Client: Which surface of the target does this binder cover?

Consultant: The target is a bacterial acylphosphatase, and the antibody Fv lies across two helices, neighbouring loops and a strand near the C-terminus. Nobody has measured binding; all the structures and outcomes here are computed predictions.

Client: The target sequence is: MALGTRNYNVSGQVQGVGYRWFVMRRAHALGIVGWVRNRRDGTVEVWAEGEETVLDELEKELREGPPGASVRELHGGSVNSSGTHTDFIVRY

The starting heavy and light chains, each numbered sequentially, are: VH: EVQLVQSGAEVKKPGSSVKVSCKASGYTFTSYFMHWVRQAPGQGLEWIGEILPKLGMANYNQKFKDRATLTVDKSTSTAYMELSSLRSEDTAVYYCAREEPLRPDEYGLDIWGQGTLVTVSS VL: DIQMTQSPSSVSASVGDRVTITCKASQGIRNYLAWYQQKPGKSPKLLIYAANTLASGVPSRFSDSGSGTDFTLTISSLQPEDFATYFCQQSYSTPFTFGGGTKVEIK

What happens to binding with tyrosine in place of light Gln27, in CDR-L1?

Consultant: It probably improves greatly, and this mutant becomes the parent, the design that further mutations build on. Both side chains rest against target Pro67, but an aromatic face may suit proline's ring better than a flexible amide does. Elsewhere, heavy Leu55 gains contact with target Asp87, while heavy Met57 leaves target Val90 and light Ser93 leaves Pro67.

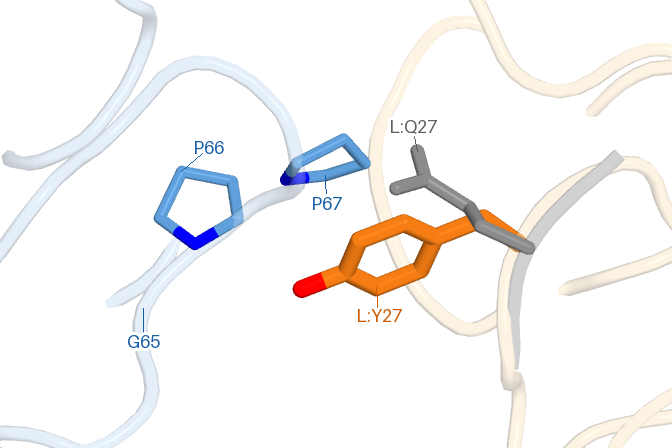
Tyrosine (orange, new) in place of light Gln27 (gray, old), with target Gly65, Pro66 and Pro67 (blue). The close-ups each come from a single predicted structure, whose polar contacts are dashed; the text counts only contacts that most of the models share.

Client: With phenylalanine in place of heavy Glu99, in CDR-H3, and glutamate in place of light Tyr27, should we expect improvement?

Consultant: No, expect a steep decline. The mutant cannot be placed reliably on the target. It gives up both Glu99's salt bridge to target Arg25 and the ring against target Pro67, so either loss could be responsible.

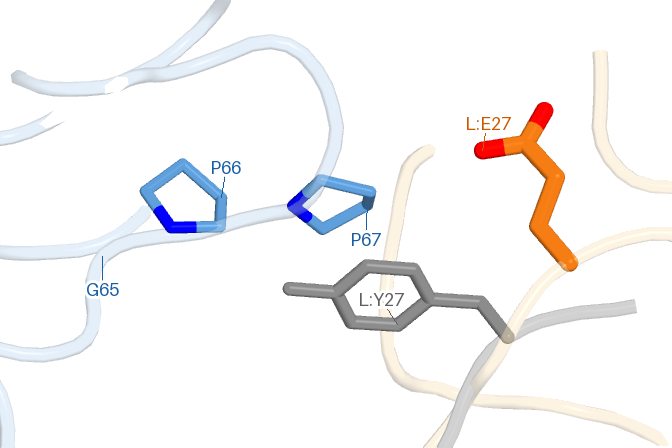
Glutamate in place of light Tyr27, with target Gly65, Pro66 and Pro67.

Client: Does a mutant with phenylalanine in place of heavy Asn59, in CDR-H2, and histidine in place of light Arg30, in CDR-L1, bind more tightly than the parent?

Consultant: No; predicted binding is much weaker. Phe59 still meets target Trp21. His30 hydrogen-bonds to target Glu64, but arginine's salt bridges to target Glu61 and Glu64 disappear. Losing that charge is a plausible cause, though the two mutations cannot be separated.

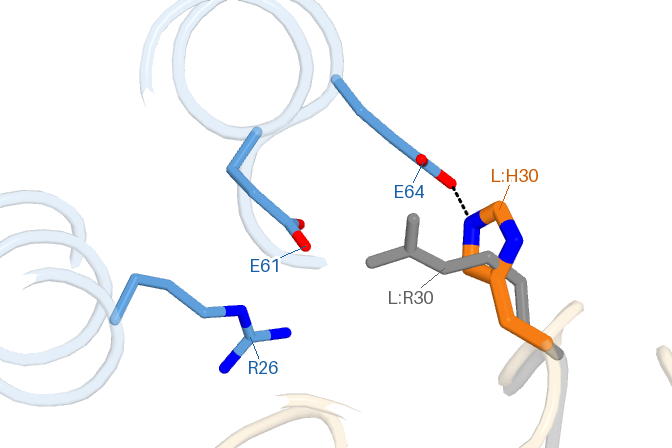
Histidine in place of light Arg30, with target Arg26, Glu61 and Glu64.

Client: If the parent acquires aspartate in place of heavy Asn59, which way does binding move?

Consultant: Upward, most likely, and this becomes the parent. The two residues are similar in size and both lie against target Trp21, so the contacts don't explain the gain.

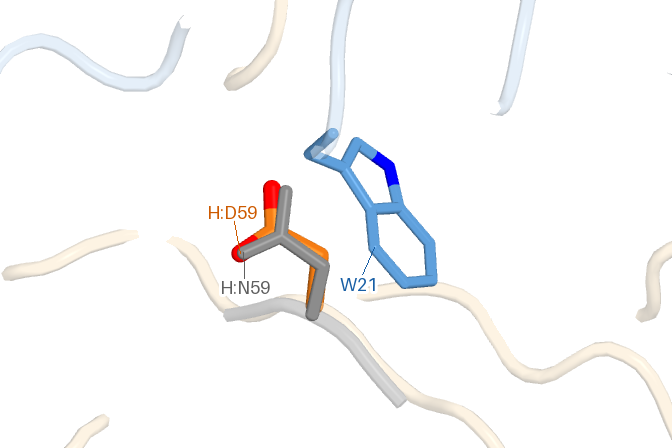
Aspartate in place of heavy Asn59, with target Trp21.

Client: What happens with glutamine in place of heavy Phe33, in CDR-H1, and asparagine in place of light Arg30?

Consultant: Binding probably deteriorates sharply, and no dependable bound arrangement emerges. In the parent, Phe33 nestles against target Trp21, Met24 and Arg25, while Arg30 pairs with target Glu61 and Glu64. Neutral amides presumably replace neither role well.

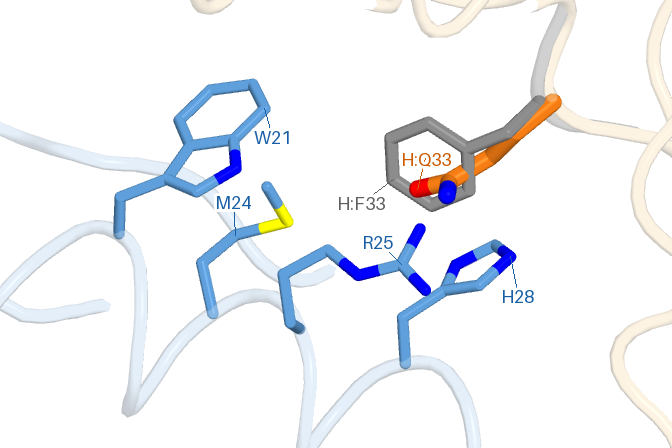
Glutamine in place of heavy Phe33, overlaid on the parent's pose, with target Trp21, Met24, Arg25 and His28.

Client: Should we expect a gain from tryptophan in place of heavy Arg103, in CDR-H3?

Consultant: No, expect a decline. Arginine only grazes target Ala29, whereas tryptophan covers target Ala29, Leu30 and Val54. However, heavy Pro104 loses its contact with Leu30, so the large ring may gain its hydrophobic surface at a neighbour's expense.

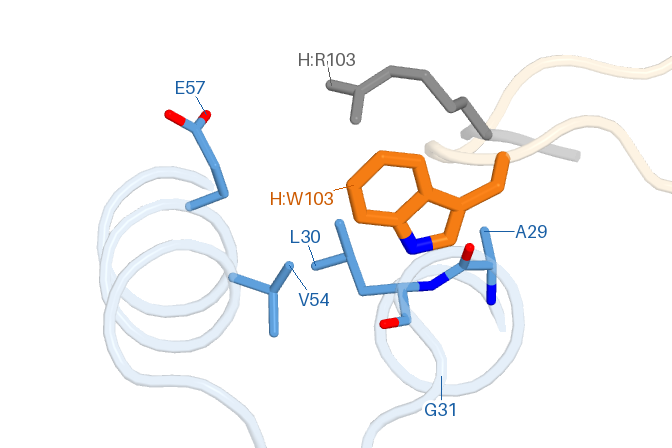
Tryptophan in place of heavy Arg103, with target Ala29, Leu30, Val54 and Glu57.

Client: Is binding tighter with just serine in place of heavy Phe33?

Consultant: No; it is predicted to be far weaker, with no trustworthy placement on the target. This mutation isolates position 33, and suggests that the surface around target Trp21 and Met24 needs more nonpolar bulk than serine offers.

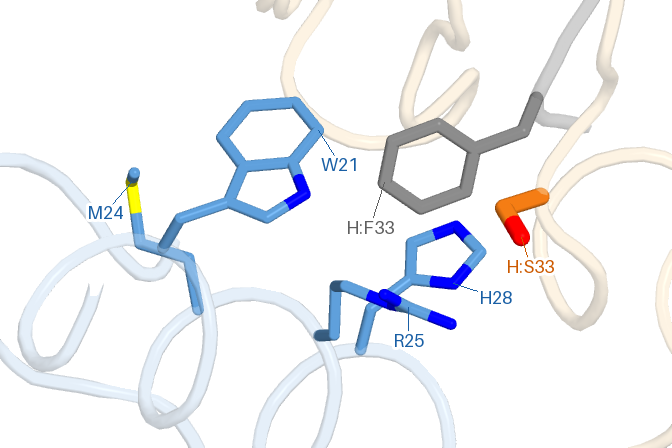
Serine in place of heavy Phe33, with target Trp21, Met24, Arg25 and His28.

Client: Which way would binding move with phenylalanine in place of heavy Leu55, in CDR-H2?

Consultant: Downward, most likely. The ring keeps leucine's contacts with target Asp87 and Ile89, but across the interface light Tyr92 comes away from target Pro67. Perhaps the extra bulk shifts how the whole binder sits.

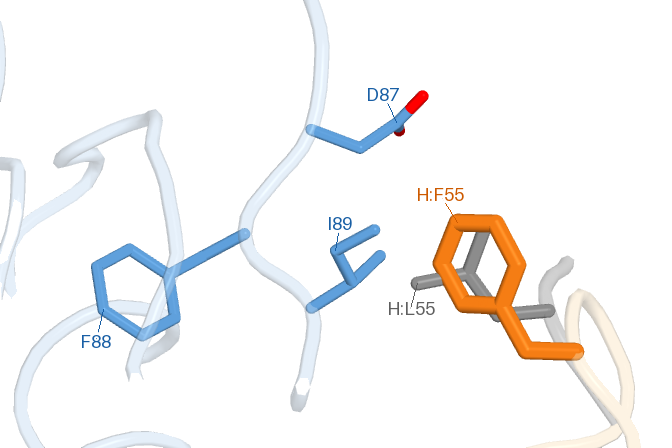
Phenylalanine in place of heavy Leu55, with target Asp87, Phe88 and Ile89.

Client: What does asparagine in place of light Ser91, in CDR-L3, do to binding?

Consultant: It probably stays level, and the parent keeps serine. Serine only brushes target Arg26 and asparagine finds no lasting partner, so little seems to be at stake.

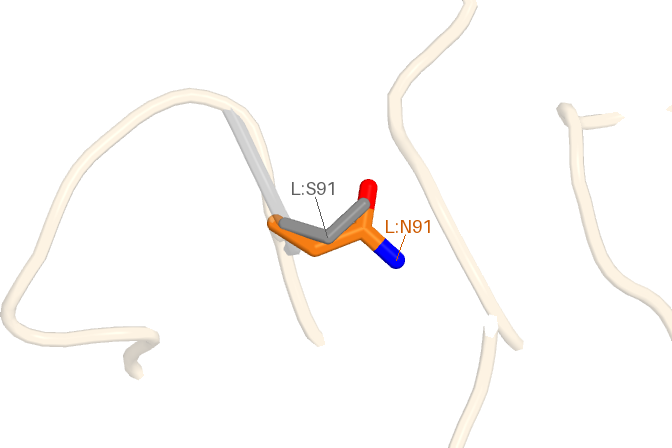
Asparagine in place of light Ser91, with no target residue near enough to draw.

Client: If we introduce tryptophan in place of heavy Leu55, should the binder improve?

Consultant: No, a decline is expected. Tryptophan adds a hydrogen bond to target Asp87, but both it and heavy Met57 lose touch with target Ile89. The polar gain apparently fails to repay the lost hydrophobic contact.

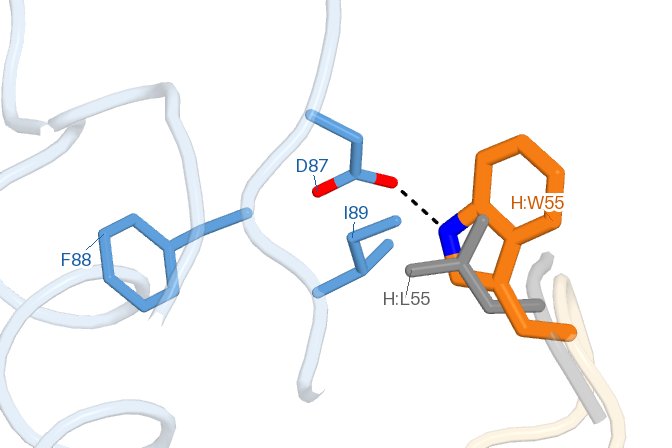
Tryptophan in place of heavy Leu55, with target Asp87, Phe88 and Ile89.

Client: Does isoleucine in place of light Tyr27 give tighter binding than the parent?

Consultant: No; modelled binding is much weaker. Isoleucine still meets target Pro67, and light Ser93 returns to it, but light Tyr32 loses a hydrogen bond to target Arg26 and heavy Met57 leaves target Ile89. Since glutamine also trails tyrosine, the flat ring seems to matter more than hydrophobicity alone.

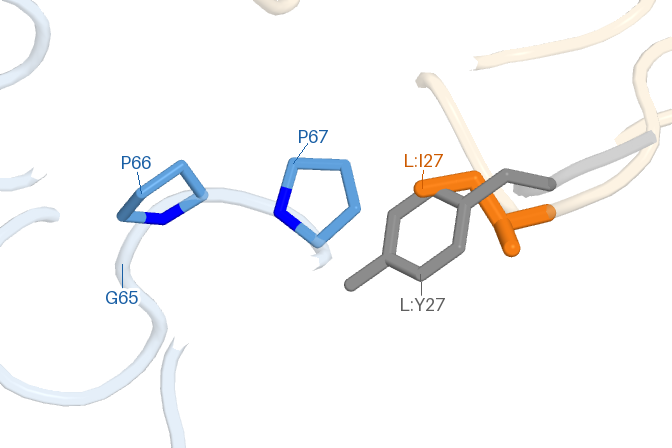
Isoleucine in place of light Tyr27, with target Gly65, Pro66 and Pro67.

Client: Suppose the parent acquires isoleucine in place of light Tyr92, in CDR-L3. Where does binding go?

Consultant: Down, most likely. The backbone hydrogen bond to target Arg26 and the contact with target Pro67 survive. Lost are tyrosine's packing against target Phe22 and Glu64 and its hydrogen bonds to Glu64 and the target's Gly65 backbone, which isoleucine's side chain cannot make. New contacts, from heavy Ser31 to target His28 and light Ser93 to Pro67, apparently don't compensate.

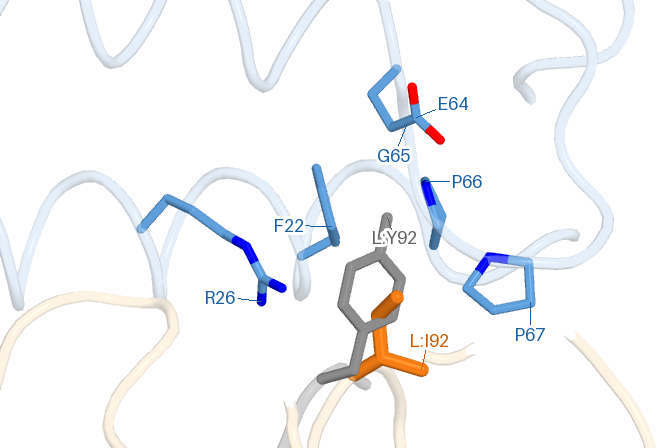
Isoleucine in place of light Tyr92, with target Phe22, Arg26, Glu64, Gly65 and Pro67.

Client: What happens with tyrosine in place of heavy Glu50 and histidine in place of heavy Met57, both in CDR-H2?

Consultant: Binding probably deteriorates badly, and the binder's position becomes uncertain. The parent's Glu50 hydrogen-bonds to target Trp21 and forms a salt bridge with target Arg25, while Met57 lies against target Trp21, Met24 and Ile89. Disrupting either set could account for it.

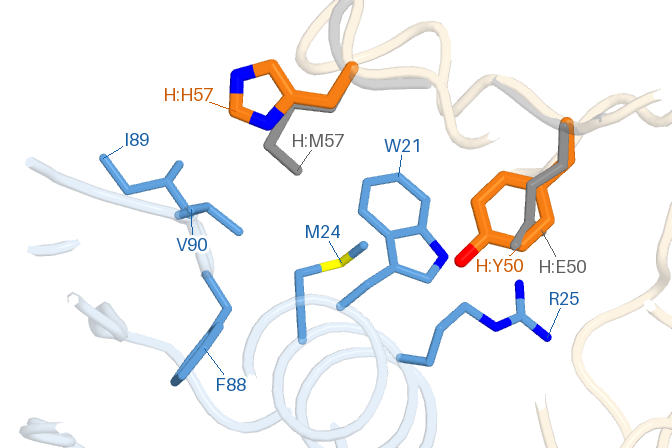
Tyrosine in place of heavy Glu50 and histidine in place of heavy Met57, overlaid on the parent's pose, with target Trp21, Met24, Arg25 and Ile89.

Client: Should we expect improvement from phenylalanine in place of heavy Ser31, in CDR-H1, and leucine in place of heavy Glu50?

Consultant: No, expect a large decline, again without a reliable complex. Ser31 has no persistent target contact, so suspicion falls on losing Glu50's bonds to target Trp21 and Arg25. Still, the new phenylalanine could also interfere.

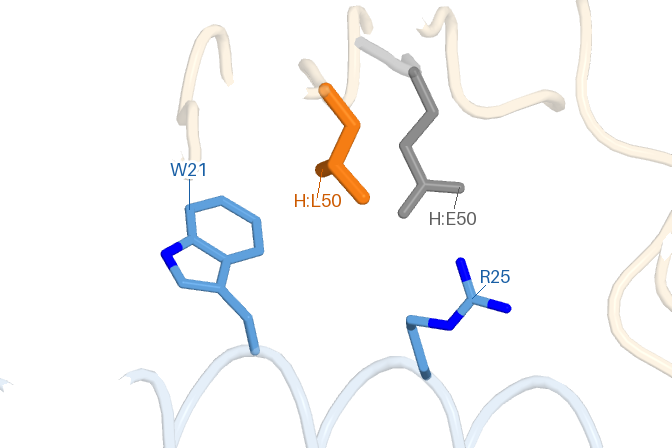
Leucine in place of heavy Glu50, with target Trp21 and Arg25.

Client: Does the mutant with serine in place of heavy Lys54, in CDR-H2, bind more tightly?

Consultant: No; computed binding is far weaker. Lysine forms a salt bridge with target Asp87, whereas short, neutral serine holds no partner, and heavy Met57 also slips off target Met24. The charge pair may anchor this loop.

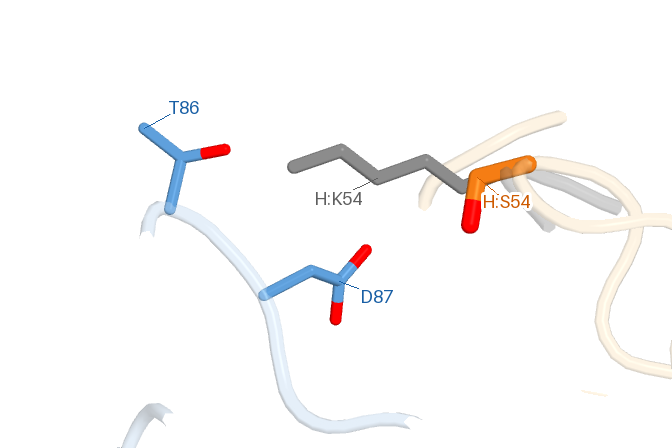
Serine in place of heavy Lys54, with target Thr86 and Asp87.

Client: With threonine in place of heavy Pro101 and alanine in place of heavy Leu102, both in CDR-H3, which way does binding move?

Consultant: Upward, most likely, and both pass into the parent. Neither old residue engages the target consistently; now Thr101 sits against target Ala29 and Ala102 skims it. The loop may settle more easily against the helix, but neither mutation can take the credit alone.

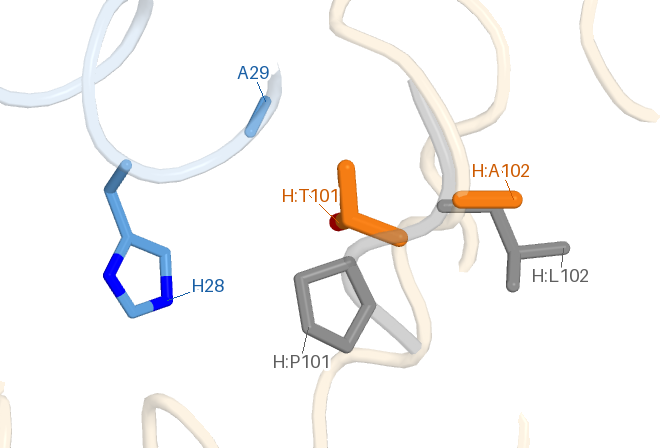
Threonine in place of heavy Pro101 and alanine in place of heavy Leu102, with target His28 and Ala29.

Client: What happens with threonine in place of heavy Tyr107, in the same loop?

Consultant: Binding probably improves, making this the parent. Either residue makes only glancing contact with target Arg25, so the contacts leave the gain unexplained.

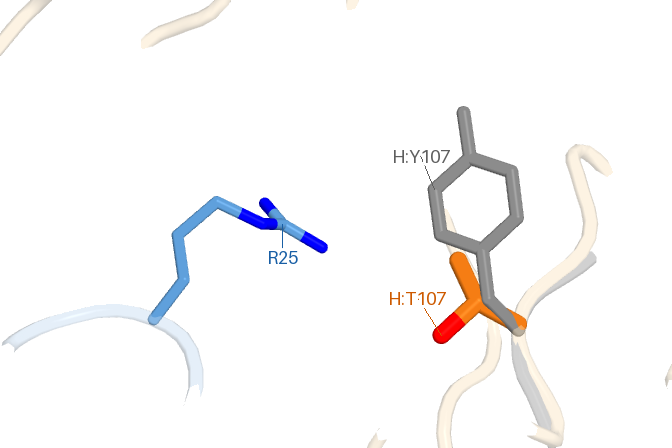
Threonine in place of heavy Tyr107, with target Arg25.

Client: Should serine in place of heavy Leu55 improve the binder?

Consultant: No, expect a severe decline. Serine loses leucine's contacts with target Asp87 and Ile89, and heavy Lys54's salt bridge to Asp87 goes too. With both aromatics also faring worse, this site seems to prefer a medium-sized hydrophobic residue.

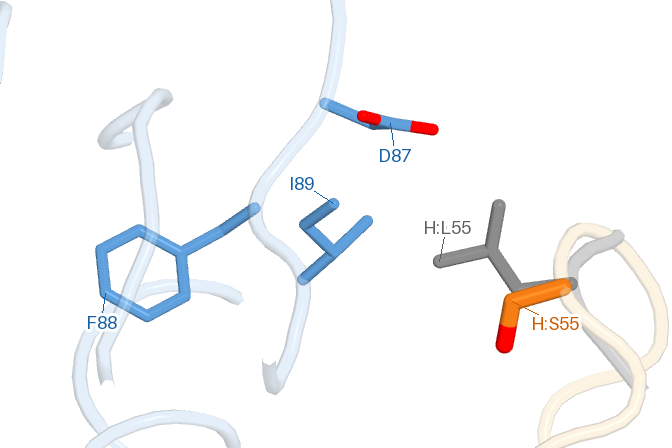
Serine in place of heavy Leu55, with target Asp87, Phe88 and Ile89.

Client: Which design comes out best overall?

Consultant: The one carrying light Tyr27 and heavy Asp59, Thr101, Ala102 and Thr107. It is predicted to bind far better than the start, with a confidently modelled interface.

Its sequence is: VH: EVQLVQSGAEVKKPGSSVKVSCKASGYTFTSYFMHWVRQAPGQGLEWIGEILPKLGMADYNQKFKDRATLTVDKSTSTAYMELSSLRSEDTAVYYCAREETARPDETGLDIWGQGTLVTVSS VL: DIQMTQSPSSVSASVGDRVTITCKASYGIRNYLAWYQQKPGKSPKLLIYAANTLASGVPSRFSDSGSGTDFTLTISSLQPEDFATYFCQQSYSTPFTFGGGTKVEIK

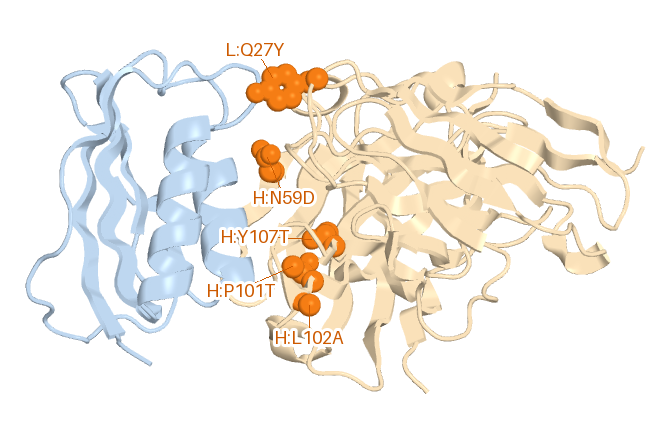
The final complex, with the target pale blue, the binder pale orange and side chains that differ from the start as orange spheres.

Client: So what does this target want from a binder?

Consultant: The predictions favor aromatic rings at three sites: heavy Phe33 against target Trp21 and Met24, light Tyr27 against target Pro67, and light Tyr92, which also hydrogen-bonds to target Glu64 and Gly65. They favor mid-sized, nonpolar heavy Leu55 on target Ile89, beside positive heavy Lys54 on target Asp87.

They also point to keeping acidic heavy Glu50 and Glu99 around target Arg25, and basic light Arg30 by target Glu61 and Glu64, though that evidence comes from double mutants. Aspartate at heavy 59 and compact residues at heavy 101, 102 and 107 are favored for less clear reasons.

They argue against breaking those charge pairs, removing those three rings, shrinking heavy 55, or putting large aromatics at heavy 55 or 103, even where the ring adds contacts.